Designing an antibody against a Gemmobacter tilapiae sulfotransferase

The site on this sulfotransferase family protein posed a problem of mixed chemistry. Acidic, basic and amide side chains lay among nonpolar ones, and an antibody Fv had to complement them all. The structures and binding effects described here were computed, and only experiment could confirm them.

Target sequence: MQGESPILLEKSPPNITRIAWLRAVFPGSCFVLLTRHPQAVAMASRKWLRKTKLQDFHRHWQTAHRIALADWQSDCLHLRYEDLCADPETALQACAQTFQLPQRPSPRPLPERFATLTDTNADYLAASPRPLRRGLWNRFGYADTTPA

Starting Fv: VH: QVQLQESGPGLVKPSETLSLTCTVSGGVLSSSLLAWGWIRQPPGKGLEWIGSIDYNGETYYNPSLKSRVTISVDTSKNQFSLKMNSMTAADTAVYYCARLVRHLLRLPGGKYDVWVAYWGQGTLVTVSS VL: QSALTQPPSVSGAPGQRVAISCTGSSANIDAGDDVHWYQQLPRTAPKLLIYGNSLRHSGVPDRFSGSQSGTSASLVITGLQPEDEADYFCQSYDNPTFALVFGTGTKVTVL

This is the structural model for those sequences.
Amino acid sequence: MQGESPILLEKSPPNITRIAWLRAVFPGSCFVLLTRHPQAVAMASRKWLRKTKLQDFHRHWQTAHRIALADWQSDCLHLRYEDLCADPETALQACAQTFQLPQRPSPRPLPERFATLTDTNADYLAASPRPLRRGLWNRFGYADTTPA
Amino acid sequence: QVQLQESGPGLVKPSETLSLTCTVSGGVLSSSLLAWGWIRQPPGKGLEWIGSIDYNGETYYNPSLKSRVTISVDTSKNQFSLKMNSMTAADTAVYYCARLVRHLLRLPGGKYDVWVAYWGQGTLVTVSS
Amino acid sequence: QSALTQPPSVSGAPGQRVAISCTGSSANIDAGDDVHWYQQLPRTAPKLLIYGNSLRHSGVPDRFSGSQSGTSASLVITGLQPEDEADYFCQSYDNPTFALVFGTGTKVTVL
Repeated sequence: MQGESPILLEKSPPNITRIAWLRAVFPGSCFVLLTRHPQAVAMASRKWLRKTKLQDFHRHWQTAHRIALADWQSDCLHLRYEDLCADPETALQACAQTFQLPQRPSPRPLPERFATLTDTNADYLAASPRPLRRGLWNRFGYADTTPA
Repeated sequence: QVQLQESGPGLVKPSETLSLTCTVSGGVLSSSLLAWGWIRQPPGKGLEWIGSIDYNGETYYNPSLKSRVTISVDTSKNQFSLKMNSMTAADTAVYYCARLVRHLLRLPGGKYDVWVAYWGQGTLVTVSS
Repeated sequence: QSALTQPPSVSGAPGQRVAISCTGSSANIDAGDDVHWYQQLPRTAPKLLIYGNSLRHSGVPDRFSGSQSGTSASLVITGLQPEDEADYFCQSYDNPTFALVFGTGTKVTVL
């Protein structure tokens, strides 16, 4: 099987709230919900929206993921950004198994700029002013995190 | 590259406790896609799963061994361990530590699947007086 | 604990095709559980060969293939080579007991 010809890949952050619509428009689609630590997302987003409170970013995170859970079906897989960065082979194996993806006969090498995945959470978490409280993110594997 | 290395005694007297440690290099213990396990193989025989521990610290044990087995993790040392009480000659085997892929196929309350991504080299444990 | 049933041995000449079956009861391989396969060369640890019924682990040649139907799975080796002489184990995961269930093992002999 060829990895590019019969499979279209789409990635856009607003899609998290559009799973049911995308499923209806593109029958046979598969979905990966790629989550990232809510505190890291909040701190990264503050670089662009400096007046927005951390609690508002956390609320947005929870609302978006609650919508995704409401749309959740057997065509969906959850992966954490942190796990993908730390162990991309296992994350891709999970995708292949879940979606029954065809195997490539010959691996295609990654462009050099993508050869190493870097988890950029550490700086954002270190800069965080307070620890993350309990929330919906606990259901996605993000336990209480105390910033350094 | 992920590597797993068992360490511990190769000889245990009957009724004593086996204690093995697995040191993990080239990976992290905290991934929600992984679990860590122990599997044994008596000489010339098949494979028997002993137990597993997931990233949350939840343990799962072979029901036939559950009363004698404890698996624990030490994330600061990137290690996980097996203790097995009341050893007998029937427990003589090669003991493997294992890196398991454990993932939820569907959310919420979906079905898990688990397989062994990487095996340690194995250590022979002989139970003899 | 129940094991998956495999033939004790299969053999073939170099270049031939051999197949290894892996059969569970309806209690072991029900609801379409995936089957995984391991190769154990003499005096070595097992290695992952196939996961998810048919997905080859990195570095596994395409002469190894797997399939699953009903309560049975199969590993096929085409173009058999002398280095394929090993023990082969299937494995499934039992969700009710959280257990890895291994097959009884098959010795492949290259003639």

Numbering runs sequentially along each chain. Antibody residues carry a VH or VL label, and unlabelled residues belong to the target. Each candidate was compared with the parent, the best design up to then.

1. With VH L34I and VL G52R, the candidate was predicted to bind far worse than the parent. VH Leu34 had grazed Asp87 and Thr90, and VL Gly52 had grazed Gln97. No reliable binding geometry emerged afterwards. Arginine may have been too bulky for a glycine's place, though neither substitution was tested alone.

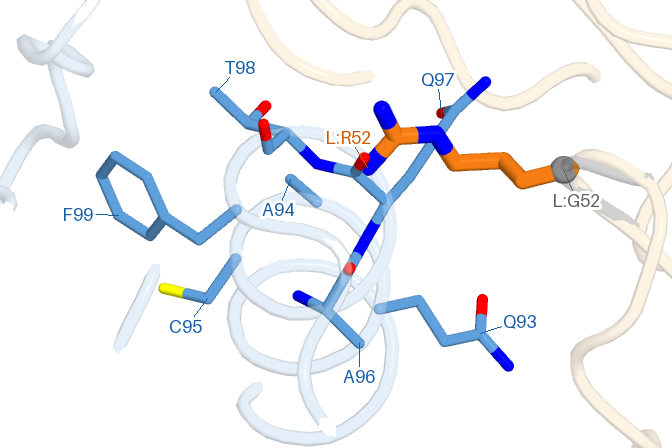
VL G52R overlaid on the parent's pose near Gln93, Ala96 and Gln97, with the old side chain gray, the new one orange and target residues blue. In every panel, a dashed line is a polar contact in that particular model; the text goes by what most predictions agree on, which may be fewer bonds.

2. With VH H103V and VH A117Q, both in CDR-H3, the predicted hold tightened, and this candidate became the parent. VH Val103 kept the histidine's packing against Ala94 but gave up its hydrogen bond to Gln97. VH Gln117 hydrogen-bonded to Thr90 and Gln93, where alanine had made no lasting contact. VH Arg99 also gained a bond to Thr90, and VL Tyr51 settled against Gln97. The richer polar network plausibly helped.

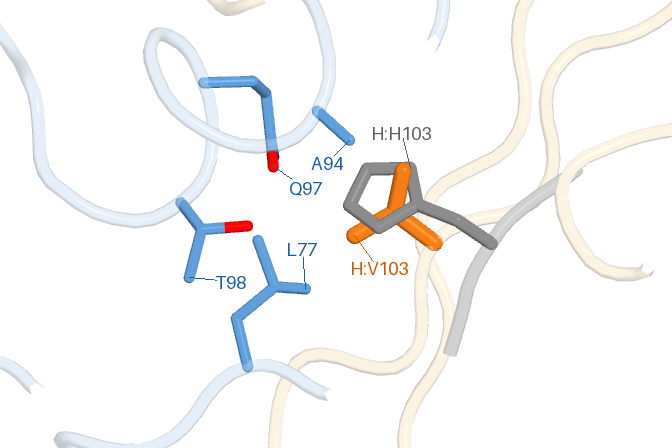
VH H103V beside Ala94 and Gln97.

3. The VH S31D and VH R106Y mutant looked like a large step backward in predicted binding. VH Ser31 had rested against Asp83 and VH Arg106 against Ser74, but the candidate could not be docked with confidence. Repulsion between the new carboxylate and Asp83 was one possible cause.

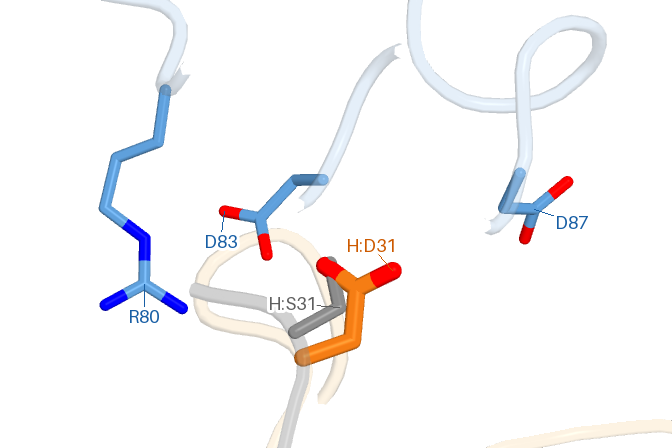
VH S31D with Arg80, Asp83 and Asp87.

4. Against VH S31R with VH D113T, the parent remained the better predicted binder. VH Arg31 formed a salt bridge with Asp83 but came close to the like-charged Arg80, suggesting that either charge here would meet a repelling neighbour. VH Thr113 merely leaned on Gln97, where aspartate had hydrogen-bonded, and VH Leu33 lost contact with Ala91.

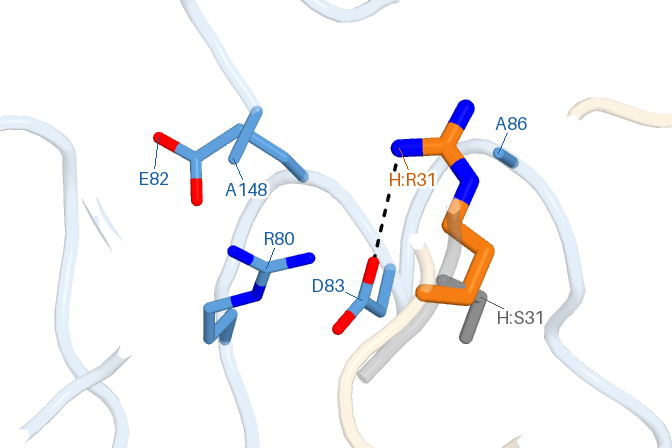
VH S31R with Arg80, Glu82 and Asp83.

5. With VH R99I and VL Y51Q, the modelled hold loosened sharply, leaving no credible pose. Isoleucine could reproduce neither the salt bridge from VH Arg99 to Asp87 nor its hydrogen bond to Thr90. Glutamine lacked the ring that framework residue VL Tyr51 had laid against Gln93 and Gln97. Either loss could have been responsible.

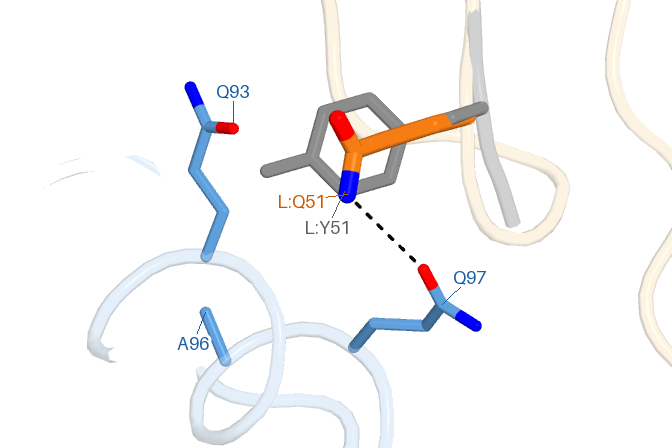
VL Y51Q near Gln93, Ala96 and Gln97.

6. VL G52D with VL L55E looked like a major setback in the predictions. In CDR-L2, VL Gly52 had brushed Gln97 and Gln100, while VL Leu55 had covered Ala96, Gln97 and Gln103. The candidate's placement was uncertain, perhaps because two carboxylates were costly to bury against this uncharged patch.

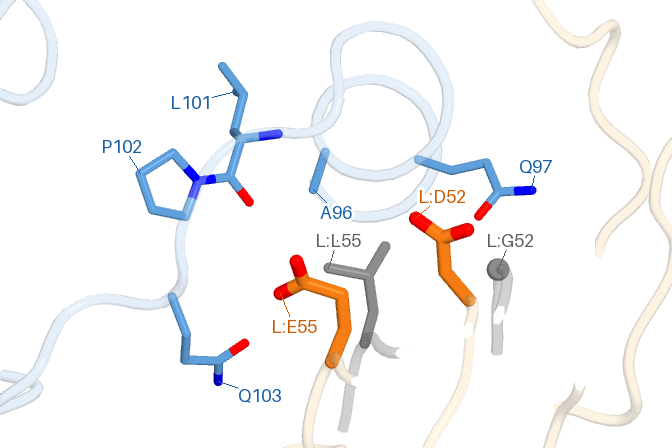
VL L55E and VL G52D near Ala96, Gln97 and Gln103.

7. Given VH Q117L and VL H57Y, the candidate was expected to fall far short of the parent. VH Gln117 had hydrogen-bonded to Thr90 and Gln93, and VL His57 to Gln93. Leucine's side chain cannot form such bonds, and tyrosine holds its polar group farther out, which may explain why no dependable complex was found.

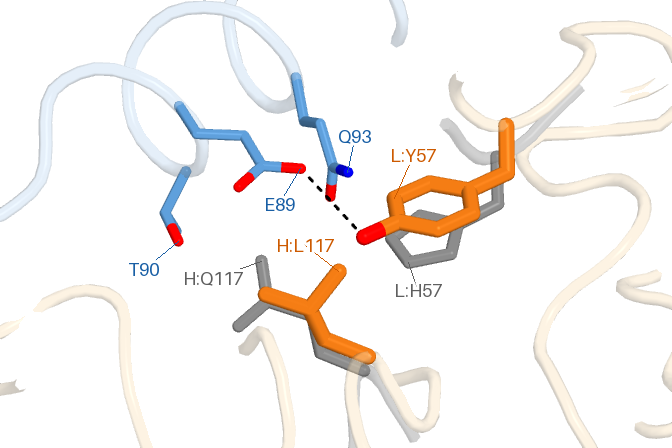
VH Q117L and VL H57Y around Glu89, Thr90 and Gln93.

8. With VH S32D and VL D34E, the predicted grip weakened greatly. VH Ser32 in CDR-H1 had hydrogen-bonded to Arg80 and Asp83, whereas aspartate lost those bonds and set a negative charge beside Asp83. VL Glu34 kept the bond to Gln97 and added one to Gln100, so the serine's replacement seemed the likelier culprit.

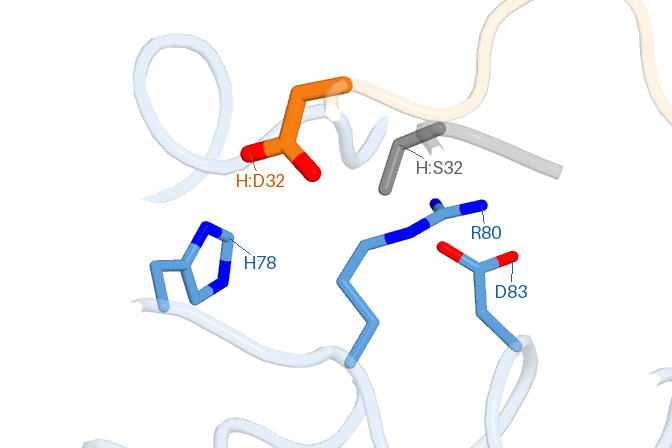
VH S32D with His78, Arg80 and Asp83.

9. The VH L105F and VL L55I mutant looked like a wash in computed binding, and the parent stayed. VH Phe105 packed against Gln97, which leucine had only skimmed, without evident benefit. VL Ile55 preserved the contacts with Ala96, Gln97 and Gln103, as suited a similar aliphatic side chain.

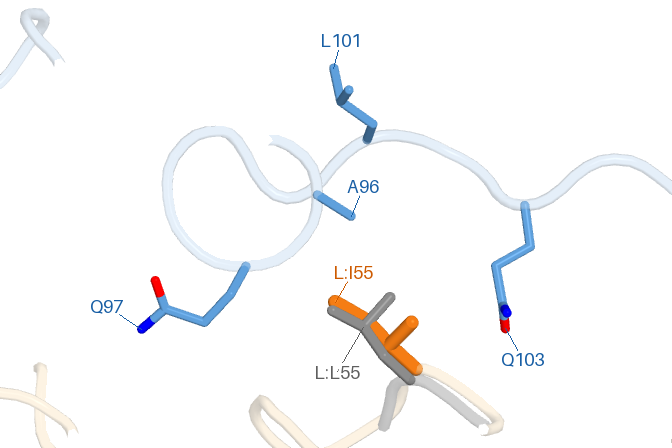
VL L55I with Ala96, Gln97 and Gln103.

10. VH S30R with VH R99H left the parent the better predicted binder by a wide margin. VH Ser30 had bonded to Arg80 through its backbone, and VH Arg99 had engaged Asp87 and Thr90. No trustworthy pose remained. The new arginine may have repelled Arg80, while histidine, shorter and mostly neutral, was probably a poor partner for Asp87.

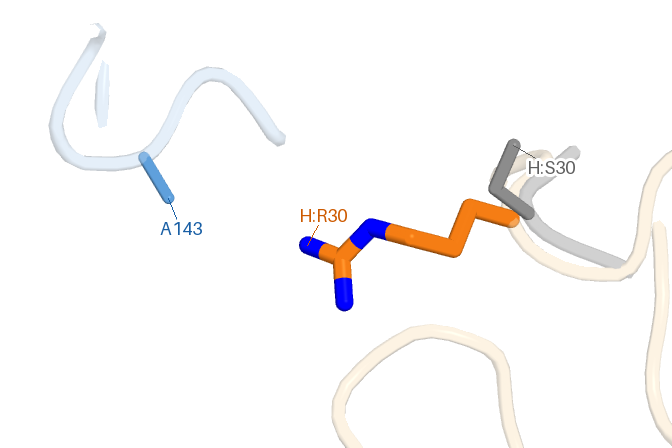
VH S30R overlaid on the parent's pose, with Ala143.

11. With VH L104N and VH R106D, the computed hold strengthened, and this candidate became the parent. VH Asn104 lightly touched Leu77, where leucine had had no stable partner. VH Asp106 gave up the arginine's packing against Ser74 and just reached Trp72. These faint contacts explained little, so the benefit may have been indirect: VH Leu107 gained packing against His78 and Phe140, and VH Ser31 a hydrogen bond to Asp83.

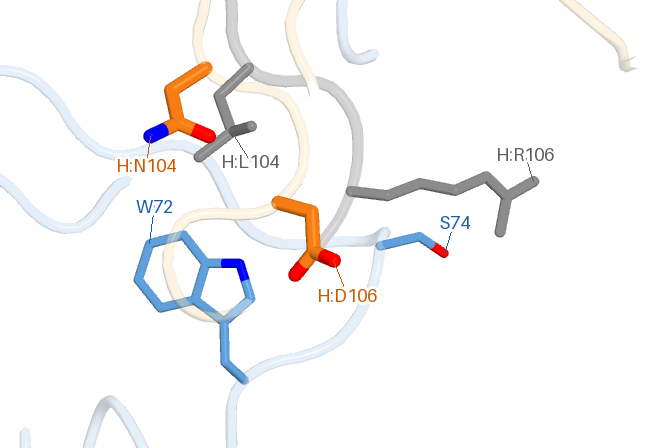
VH R106D and VH L104N near Trp72 and Ser74.

12. VH Y55E with VL Y51F looked like a steep decline in predicted affinity, and the binding mode became unclear. VH Tyr55 in CDR-H2 had lain against Gly141, and VL Tyr51 against Gln93 and Gln97. Glutamate removed an entire ring and phenylalanine only a hydroxyl, but their effects could not be separated.

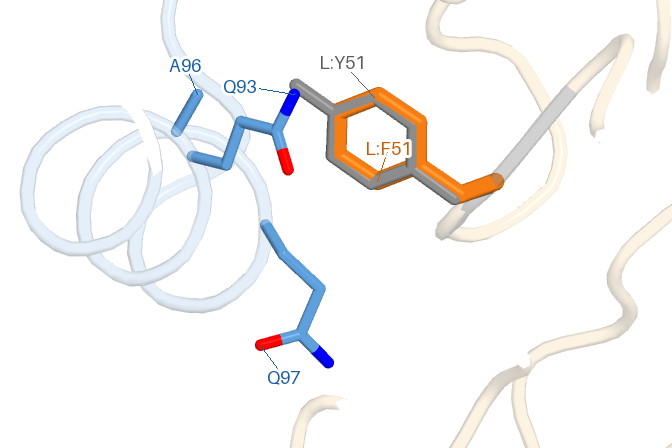
VL Y51F overlaid on the parent's pose near Gln93, Ala96 and Gln97.

13. With VH N56I and VL A31P, the candidate roughly matched the parent as a predicted binder and was not carried forward. Neither position made sustained contact with the target before or after, which probably explained the indifference.

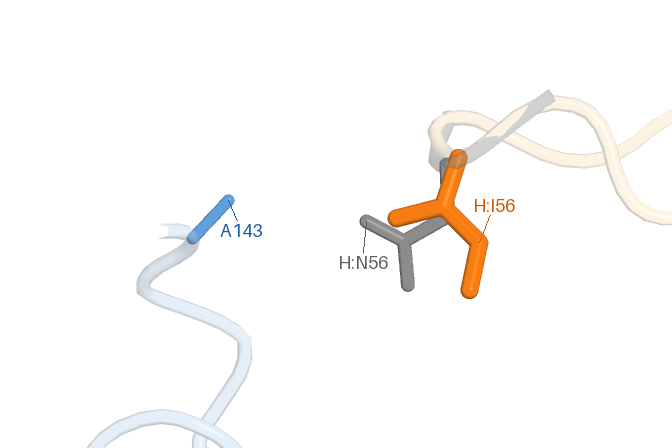
VH N56I with Ala143.

14. With VH L33F and VL L55H, the modelled hold loosened. VH Phe33 kept the leucine's contacts with Leu79, Thr90 and Ala91 and also met Asp83. VL His55 bonded to the Ala96 backbone and packed against Ala96 and Gln100, but left Gln97 and Gln103. Elsewhere, VH Val28 reached Ala86, while VH Ser30 lost its bond to Arg80. The new contacts apparently did not repay those surrendered.

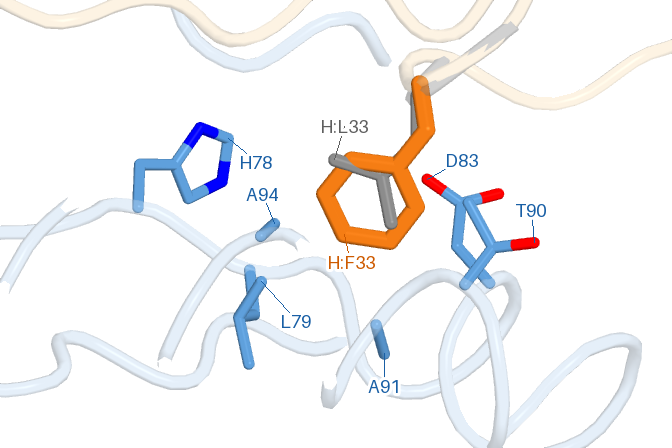
VH L33F among Leu79, Asp83, Thr90 and Ala91.

The best design was candidate 11, carrying VH H103V, L104N, R106D and A117Q. It was predicted to bind far better than the starting Fv, with moderate confidence in its interface.

Final Fv: VH: QVQLQESGPGLVKPSETLSLTCTVSGGVLSSSLLAWGWIRQPPGKGLEWIGSIDYNGETYYNPSLKSRVTISVDTSKNQFSLKMNSMTAADTAVYYCARLVRVNLDLPGGKYDVWVQYWGQGTLVTVSS VL: QSALTQPPSVSGAPGQRVAISCTGSSANIDAGDDVHWYQQLPRTAPKLLIYGNSLRHSGVPDRFSGSQSGTSASLVITGLQPEDEADYFCQSYDNPTFALVFGTGTKVTVL

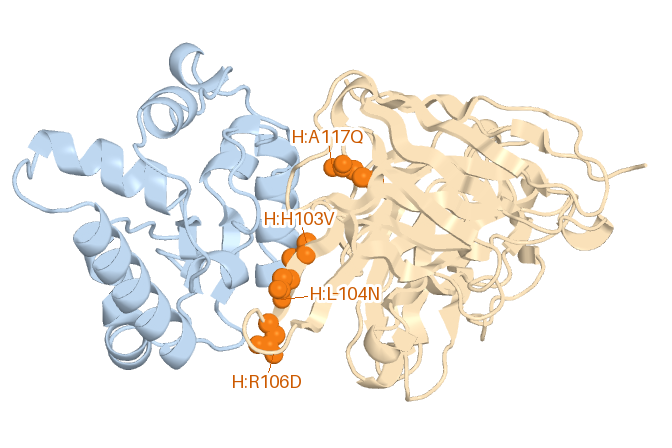
The final complex, with the target pale blue, the Fv pale orange and side chains that differ from the start as orange spheres.

Since substitutions came in pairs, individual preferences remained inferences. Among polar contacts, the predictions favored small neutral serines at VH 30 to 32 facing Arg80 and Asp83, and VH Arg99 opposite Asp87. They also favored hydrogen-bonding partners for the target's glutamines: VH Gln117 and VL His57 for Gln93, and VH Asp113 and VL Asp34 for Gln97.

For packing, they favored aliphatic side chains: VH Leu33 against Leu79 and Ala91, VH Val103 against Ala94, VH Leu107 among Leu69, Trp72, His78 and Phe140, and leucine or isoleucine at VL 55. Tyrosines at VH 55 and VL 51 completed the surface. The changes to avoid, by these predictions, were adding charge at VH 30 to 32, VL 52 or VL 55, and removing the partners of Asp87 and Gln93.